Side-chain replacements in a minibinder against a DUF192 protein

The target is a DUF192 domain-containing protein from Peptoclostridium.

Target sequence: MKIKVAGEELILFSRARLANSFFKRFRGLMGIKGLPEGECLVITPCSSIHTFFMKFAIDAAFVDKDMRVLKIVKELRPGNTVMPVKGAYSVIEADSRFSPMKGLNVGDMLKLIDE

Starting binder sequence: EEEEEEELEEELEEILEELFKKEAKEYEKEEDEEEIEELKEFRGALRGIRKEEFDDGDIEDLIQLIKFMISLLDEDGDEEQKEKLEKLLNRLKQ

Backbone model:
């Protein structure tokens, strides 16, 4: 799966992986050393974050059911939480070292592309 | 005091075991052995985290993870397991 900003041609994430079971959502990115450039994890349903027992900092976007960006957290280091974000349905997490979220804004509409 | 902590640790393990069995059943139906192995590996990592936190007597990280699990169960509508974790969390904070 890929993710882009609606109305734009550039792909934001070329490889989006899905975490939609209890333990996949709970695990998130625990224990791994990082994610490649262009890769993200989409955690759904989910409205909050933890980074306990993680090994790298993440950038995260909280989106609603329509994939509208509600909140962006950058460089969230291990050992932290983000309280539930009202209206959020999914959390998109990426490795801060390679994350394209620097150009992303609250209110942007994202589009999931099944390719 | 030590007996109560041991009871709380065992109760958490029982809740996690039930959740593990639920998710493992879904993977077994799909015959997805890779997912089953990844699930088992993560379960082992969680057991290690649980034991370390209780042995050290500093369970703040575990408390935050339990809160996150409660939020996930709320999203799923699993009121039974959510309530069990909420009661456990209240006892851990005492």
């Amino acid at each position: 799966m890929k993710i882009k900003v609606a109305g734009e041609e550039l792909i934001l994430f070329s490889r989006a992986r899905l975490a939609n079971s209890f333990f996949k959502r709970f695990r998130g990115l625990m224990g791994i050393k990082g994610l490649p450039e262009g890769e993200c994890l989409v955690i759904t349903p989910c409205s909050s974050i933890h980074t306990f027992f993680m090994k790298f900092a993440i950038d995260a976007a909280f989106v609603d059911k329509d994939m509208r960006v509600l909140k962006i957290v950058k460089e969230l280091r291990p050992g932290n939480t983000v309280m539930p974000v009202k209206g959020a349905y999914s959390v998109i997490e990426a490795d801060s070292r390679f994350s394209p979220m620097k150009g992303l804004n609250v209110g942007d509409m994202l589009k999931l592309i099944d390719e | 005091e030590e007996e109560e902590e041991e009871e709380l640790e065992e109760e958490l393990e029982e809740i996690l075991e039930e959740l593990f069995k639920k998710e493992a059943k879904e993977y077994e139906k799909e015959e997805d052995e890779e997912e089953i192995e990844e699930l088992k590996e993560f379960r082992g990592a969680l057991r290690g985290i649980r034991k370390e936190e209780f042995d050290d007597g500093d369970i703040e990280d575990l408390i935050q993870l339990i809160k996150f699990m409660i939020s996930l169960l709320d999203e799923d509508g699993d009121e039974e397991q959510k309530e069990k974790l909420e009661k456990l969390l209240n006892r851990l904070k005492q």

Nothing here has been tested at the bench: all structures and all effects on binding are a model's predictions.

1. The first variant combines the binder replacements L16→V, I49→L and L72→F, and is predicted to be severely damaging. In the starting design, L16 only grazes target F23, I49 rests against target F53, and L72 fits against target F22, R25 and F26. The variant yields no reliable bound structure, so its contacts cannot be compared. A rigid ring may crowd the space that suits L72, but the other replacements could also be responsible. The starting design remains the running best.

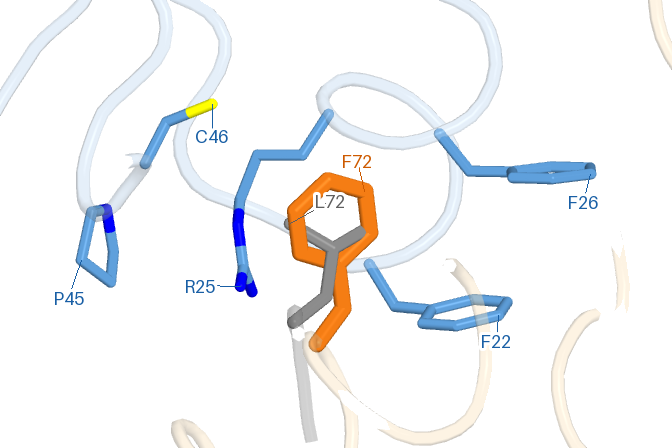
L72→F beside target F22, R25, F26, P45 and C46, with the old side chain in gray, the new one in orange and target residues in blue. Dashes in these pictures mark polar contacts in a single prediction; the text counts only contacts that most of the models share.

2. Q64→R and E75→F, both in the binder's third helix, are together predicted to be advantageous. E75 touches target P45 and hydrogen-bonds to target S47; F75 gives up that bond but lies against target P45, C46, S47 and Y89. R64 keeps the glutamine's contact with target F52 and also reaches target T81. Elsewhere, binder L72 gains target C46, binder E53 meets target F53 as D61 and L65 leave it, and binder S71 loses its hydrogen bond to target S48. An aromatic ring plausibly covers this largely nonpolar loop surface better than a carboxylate does, although the pair is judged as a whole. Both replacements are carried forward.

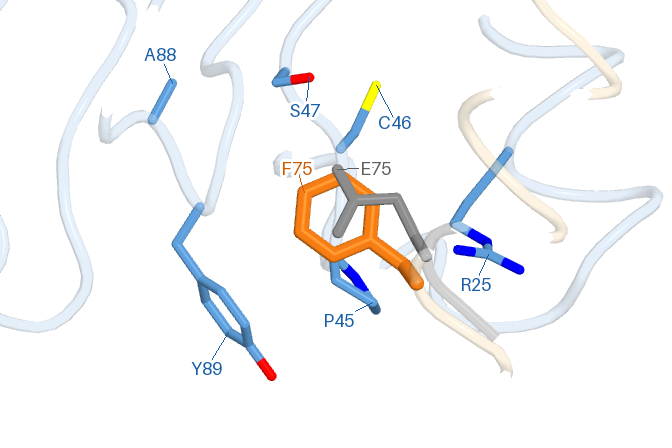
E75→F with target R25, P45, C46, S47, A88 and Y89.

3. With F20→L and M69→L, the prediction is for a damaging effect. L69 meets target F22 and F26 just as methionine does. In the first helix, L20 keeps the phenylalanine's contact with target F23 and adds target F22. However, binder L19 loses target F23, and binder E23 loses its hydrogen bond to the target F22 backbone. The smaller side chain at 20 may let this helix settle differently, at a cost that new contacts elsewhere do not repay. Neither replacement is kept.

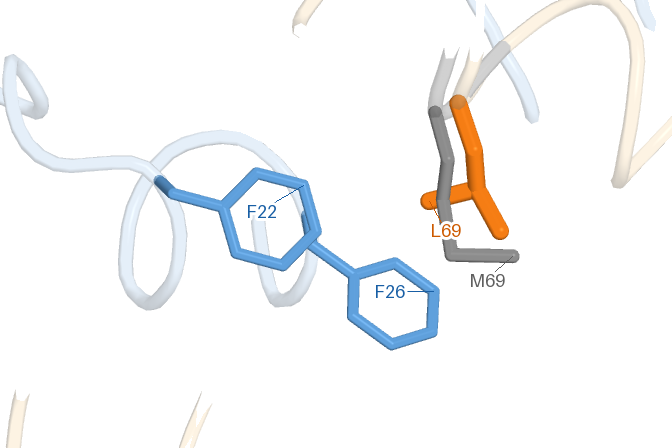
M69→L next to target F22 and F26.

4. The pair E23→K and F42→I is predicted to be highly damaging. Binder E23 hydrogen-bonds to target S21 and to the backbone of target F22 and F23, at the start of a target helix. Exposed backbone NH groups at such a site welcome a carboxylate, whereas lysine cannot accept their hydrogen bonds; K23 merely leans on target F23. In the second helix, F42 spans target F23, F26, R27 and M30, while the smaller I42 picks up target K24 but loses F26 and M30. Either loss could account for the result, and the running best stands.

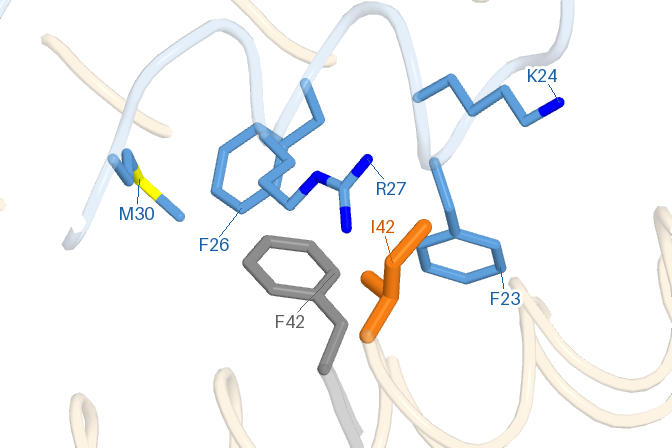
F42→I among target F23, K24, F26, R27 and M30.

5. Introducing aspartates through E23→D, E35→D and S71→D is predicted to be strongly damaging. D23 retains the glutamate's hydrogen bonds, D35 retains the salt bridge to target K24, and D71, like serine, only brushes target S48 and P84. Binder L19 and L46, though, both lose target F23. Shorter acids may have to draw the helices out of position to reach the same partners, but the contacts do not fully explain so large a penalty. The variant is set aside.

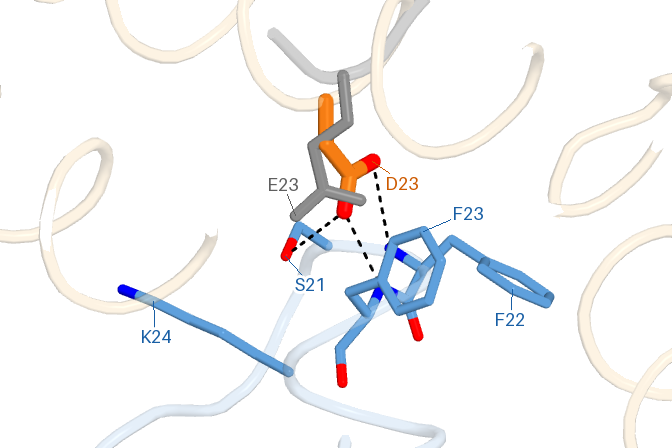
E23→D with target S21, F22, F23 and K24.

6. The next variant carries I49→M, R50→L and D61→A, a combination predicted to be advantageous. Binder I49 touches only target F53, whereas the longer, more flexible methionine also reaches target M30. A61 stays against target F52, as D61 does, but without placing a charge beside the ring. Neither arginine nor leucine at binder position 50 makes a lasting target contact. Wider nonpolar coverage and a smaller cost of shedding water are reasonable explanations, though the individual contributions are unresolved. All three replacements enter the running best.

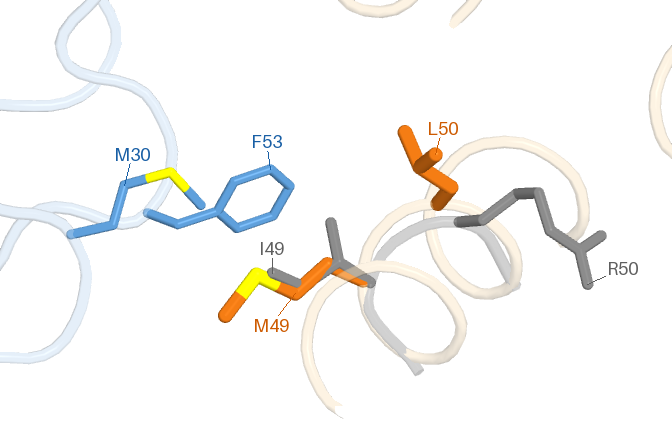
I49→M and R50→L, shown with target M30 and F53.

7. L19→I together with E30→K is predicted to be tolerated, with no clear gain or loss. Isoleucine covers target F22 and F23 as leucine does, and binder L16 gains a contact with target F22. Binder position 30 has no steady partner on the target with either charge. Preserving an aliphatic side chain of the same size at 19 seems to be enough. The running best is unchanged.

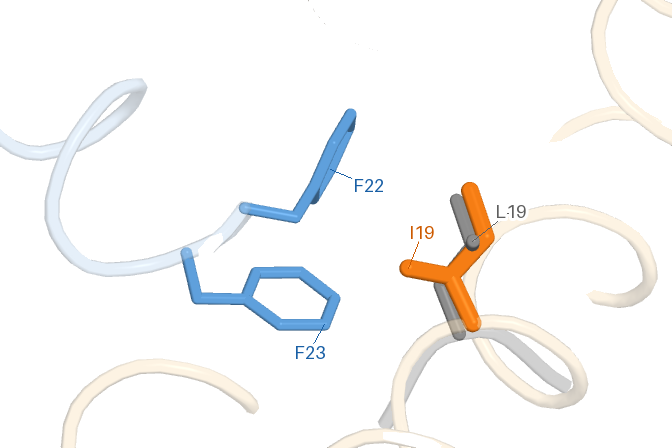
L19→I against target F22 and F23.

8. A variant with E23→D, E30→K and A45→G is predicted to be damaging. D23 still bonds to the backbone of target F22 and F23 but loses target S21. Binder positions 30 and 45 make no steady target contact before or after. The surrounding packing shifts: binder L16, L19 and L46 all leave target F23, while L16 turns to target F22 and F26 and binder F20 gains F22. Because E30→K is tolerated in variant 7, suspicion falls on the shortened acid and on glycine, which tends to destabilize helices. None of these is retained.

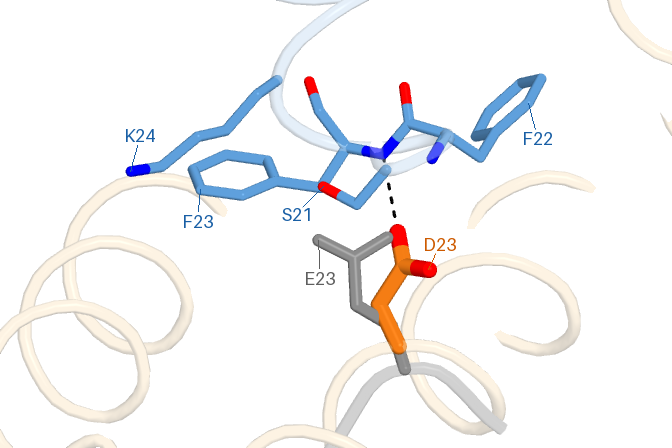
E23→D near target S21, F22, F23 and K24.

9. For E13→V with A45→G, the predicted effect is damaging. Neither position holds a steady contact with the target in either form, yet binder L16, L19 and L46 again lose target F23, this time with binder E23 in place. Valine and glycine both favor helices less than the residues they replace, so an indirect effect on the binder's shape is plausible. The running best keeps E13 and A45.

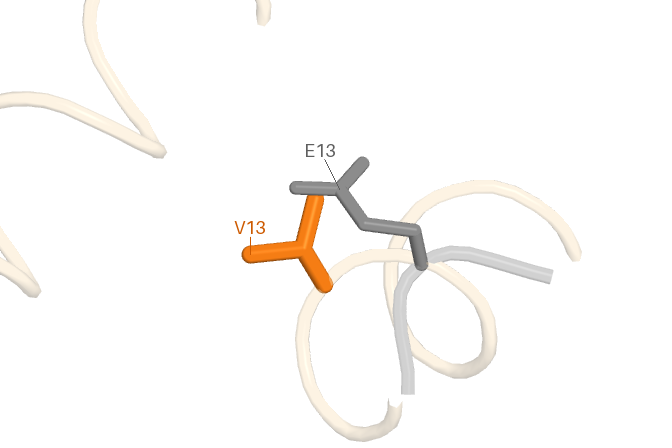
E13→V, with no target residue near enough to be drawn.

10. Combining E9→I, E23→D and S71→D is predicted to be damaging. Binder position 9 stays out of steady contact, and D71 barely reaches target S48 and P84. D23 keeps the backbone hydrogen bonds but not the one to target S21, and the same binder leucines withdraw from target F23. The pattern suggests that glutamate's extra methylene helps to set the spacing here, although the replacements are not separated. The variant is dropped.

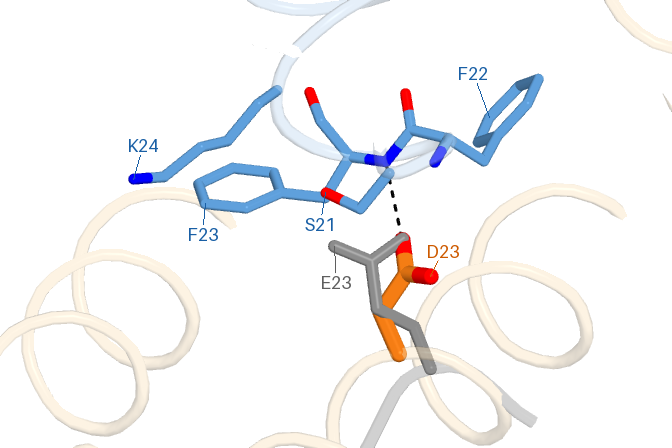
E23→D alongside target S21, F22, F23 and K24.

11. The set F20→L, E23→D and S71→D is predicted to be damaging. Where serine makes only glancing contact, D71 now hydrogen-bonds to target S47, including its backbone, and to target S48. L20 still touches target F23, but D23 loses target S21, and binder L16, L19 and L46 lose target F23. The added polar bonds apparently fail to offset the disturbance around that ring. The running best stays as it is.

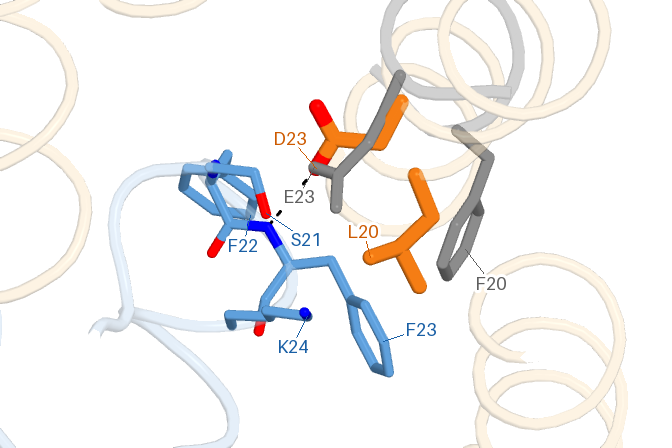
E23→D and F20→L with target S21, F22, F23 and K24.

12. I36→L, M69→L and S71→D are jointly predicted to be tolerated, leaving the design about level. Binder position 36 has no stable target contact, L69 preserves methionine's contacts with target F22 and F26, and D71 remains at the fringe of target S48 and P84. Binder L46 loses target F23 and binder F68 loses target F26, without evident net cost. Thus L69 and D71 can be accommodated, which points toward F20→L as the liability in variant 3. Lacking a gain, the variant is not adopted.

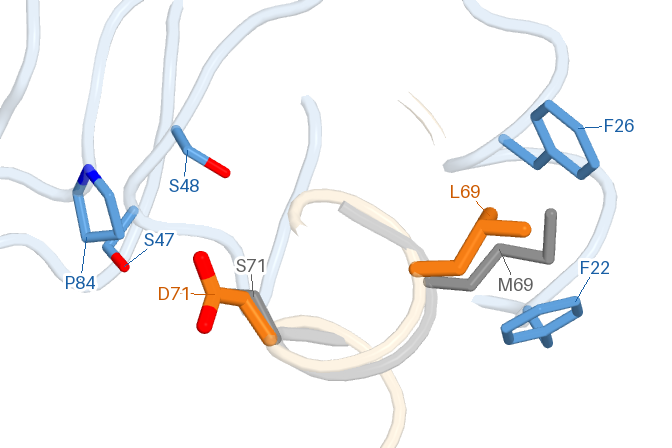
M69→L and S71→D with target F22, F26, S47, S48 and P84.

13. Pairing F20→L with S71→D is predicted to be damaging. D71 forms hydrogen bonds to target S47 and S48 that serine does not, and L20 remains on target F23. However, binder L16 and L19 lose that ring, and binder E23 no longer lies closely against target S21. Every variant containing L20 fares worse than its parent, whereas D71 is tolerated in variant 12. The likely inference is that the aromatic bulk of F20 helps to seat the first helix, and the running best retains it.

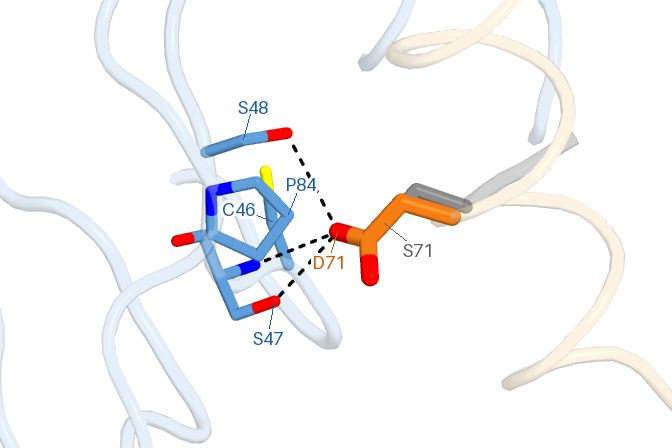
S71→D beside target C46, S47, S48 and P84.

14. E23→D with S71→D is predicted to be damaging. D71 gains a hydrogen bond to target S48, but D23 loses the one to target S21, and binder L16, L19 and L46 leave target F23. Aspartate at 23 accompanies a setback wherever it appears, suggesting that the right charge is insufficient without the right length. The heavier penalty in variant 5 may reflect its additional E35→D, though that variant also has a different parent. Neither replacement is carried forward.

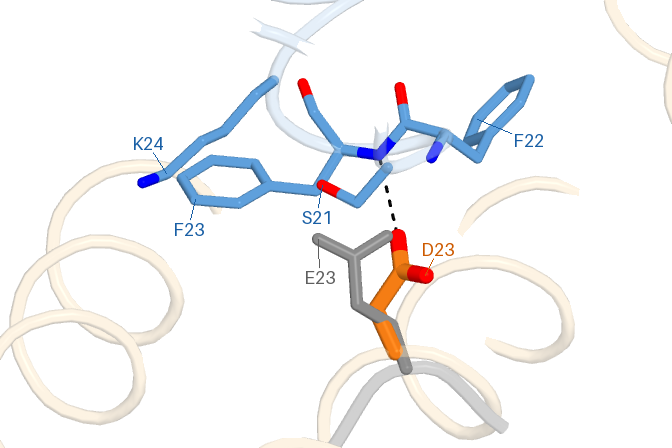
E23→D and the neighboring target S21, F22, F23 and K24.

15. L16→Y, L19→Y and R64→V are together predicted to be very damaging. Y16 touches target F23 as leucine does, but Y19 keeps only target F22 and loses F23. V64 retains arginine's contacts with target F52 and T81 and adds target H50. Binder Y27 trades its hydrogen bond to target S21 for one to K24, binder F42 loses target F26, and binder L65 moves from target F52 to F53. The bulky tyrosines may push the binder out of position, although valine's poor helix propensity could also contribute. The variant is discarded.

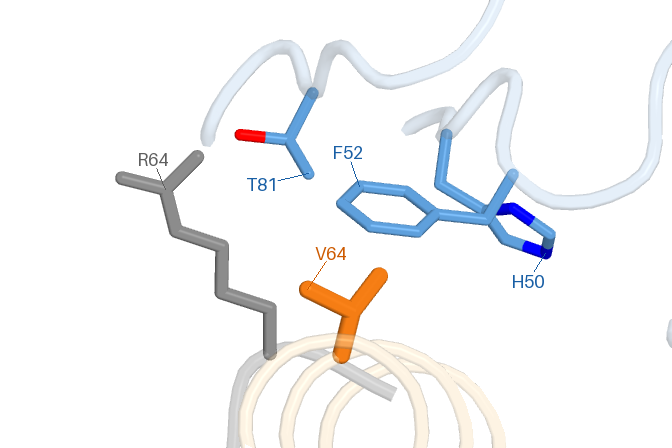
R64→V with target H50, F52 and T81.

16. E53→R with R64→Q is predicted to be tolerated, making no appreciable difference. Binder position 53 lies on target F53 with either charge, probably through the nonpolar stem of its side chain. Q64 touches target F52 and T81, as R64 does. Since restoring glutamine has no evident cost here, E75→F is the likelier source of the gain in variant 2, although it is never tested alone. The running best is unchanged.

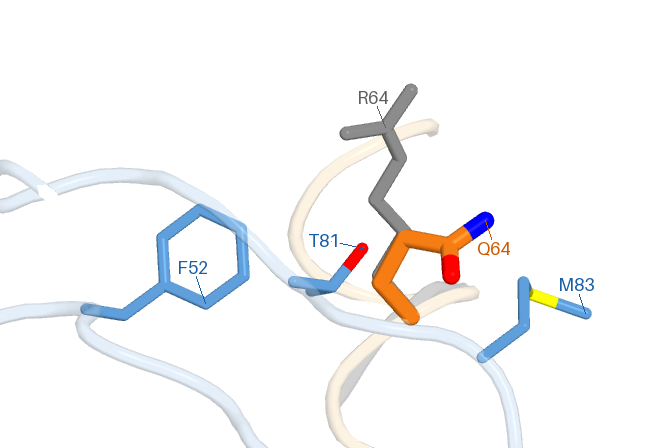
R64→Q near target F52, T81 and M83.

The best design overall is variant 6, which carries I49→M, R50→L, D61→A, Q64→R and E75→F. It has a confidently modelled interface and is predicted to improve on the starting design.

Final binder sequence: EEEEEEELEEELEEILEELFKKEAKEYEKEEDEEEIEELKEFRGALRGMLKEEFDDGDIEALIRLIKFMISLLDFDGDEEQKEKLEKLLNRLKQ

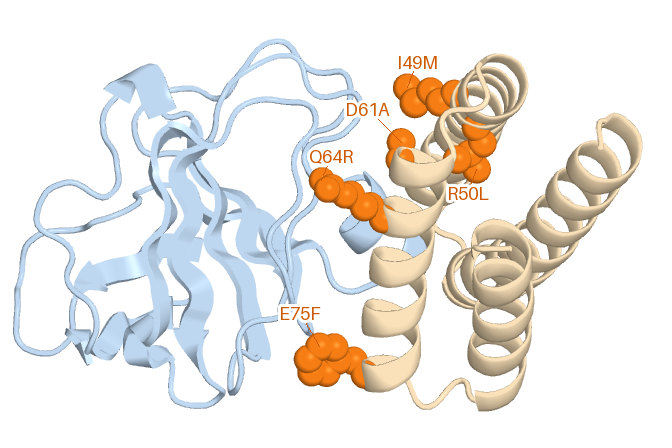
The whole final complex, with the target in pale blue, the binder in pale orange and side chains that differ from the start as orange spheres.

Against this target, the predictions favor a nonpolar cradle for target F22, F23 and F26. It is built from aliphatic side chains at binder positions 16, 19, 39, 46, 65, 69, 72 and 73 and phenylalanines at 20, 42 and 68, with some latitude for I19 or L69. Glutamate is preferred at binder position 23, where it reaches both target S21 and the adjoining backbone. At the rim, binder Y27 bonds to target S21, and binder E35, E38 and D76 pair with target K24, R27 and R25, respectively.

The favored extensions are also nonpolar: an aromatic ring at binder position 75 against target P45, C46 and Y89, methionine at 49 across target M30 and F53, and alanine at 61 beside target F52. Binder positions 30, 53 and 64 appear more permissive, and extra hydrogen bonds from 71 bring no demonstrated benefit. Bearing in mind that every replacement is judged in combination, the predictions argue against shortening or reversing the charge of E23, shrinking F20 or F42, putting larger rings at 16, 19 or 72, and introducing helix-weakening residues such as glycine at 45.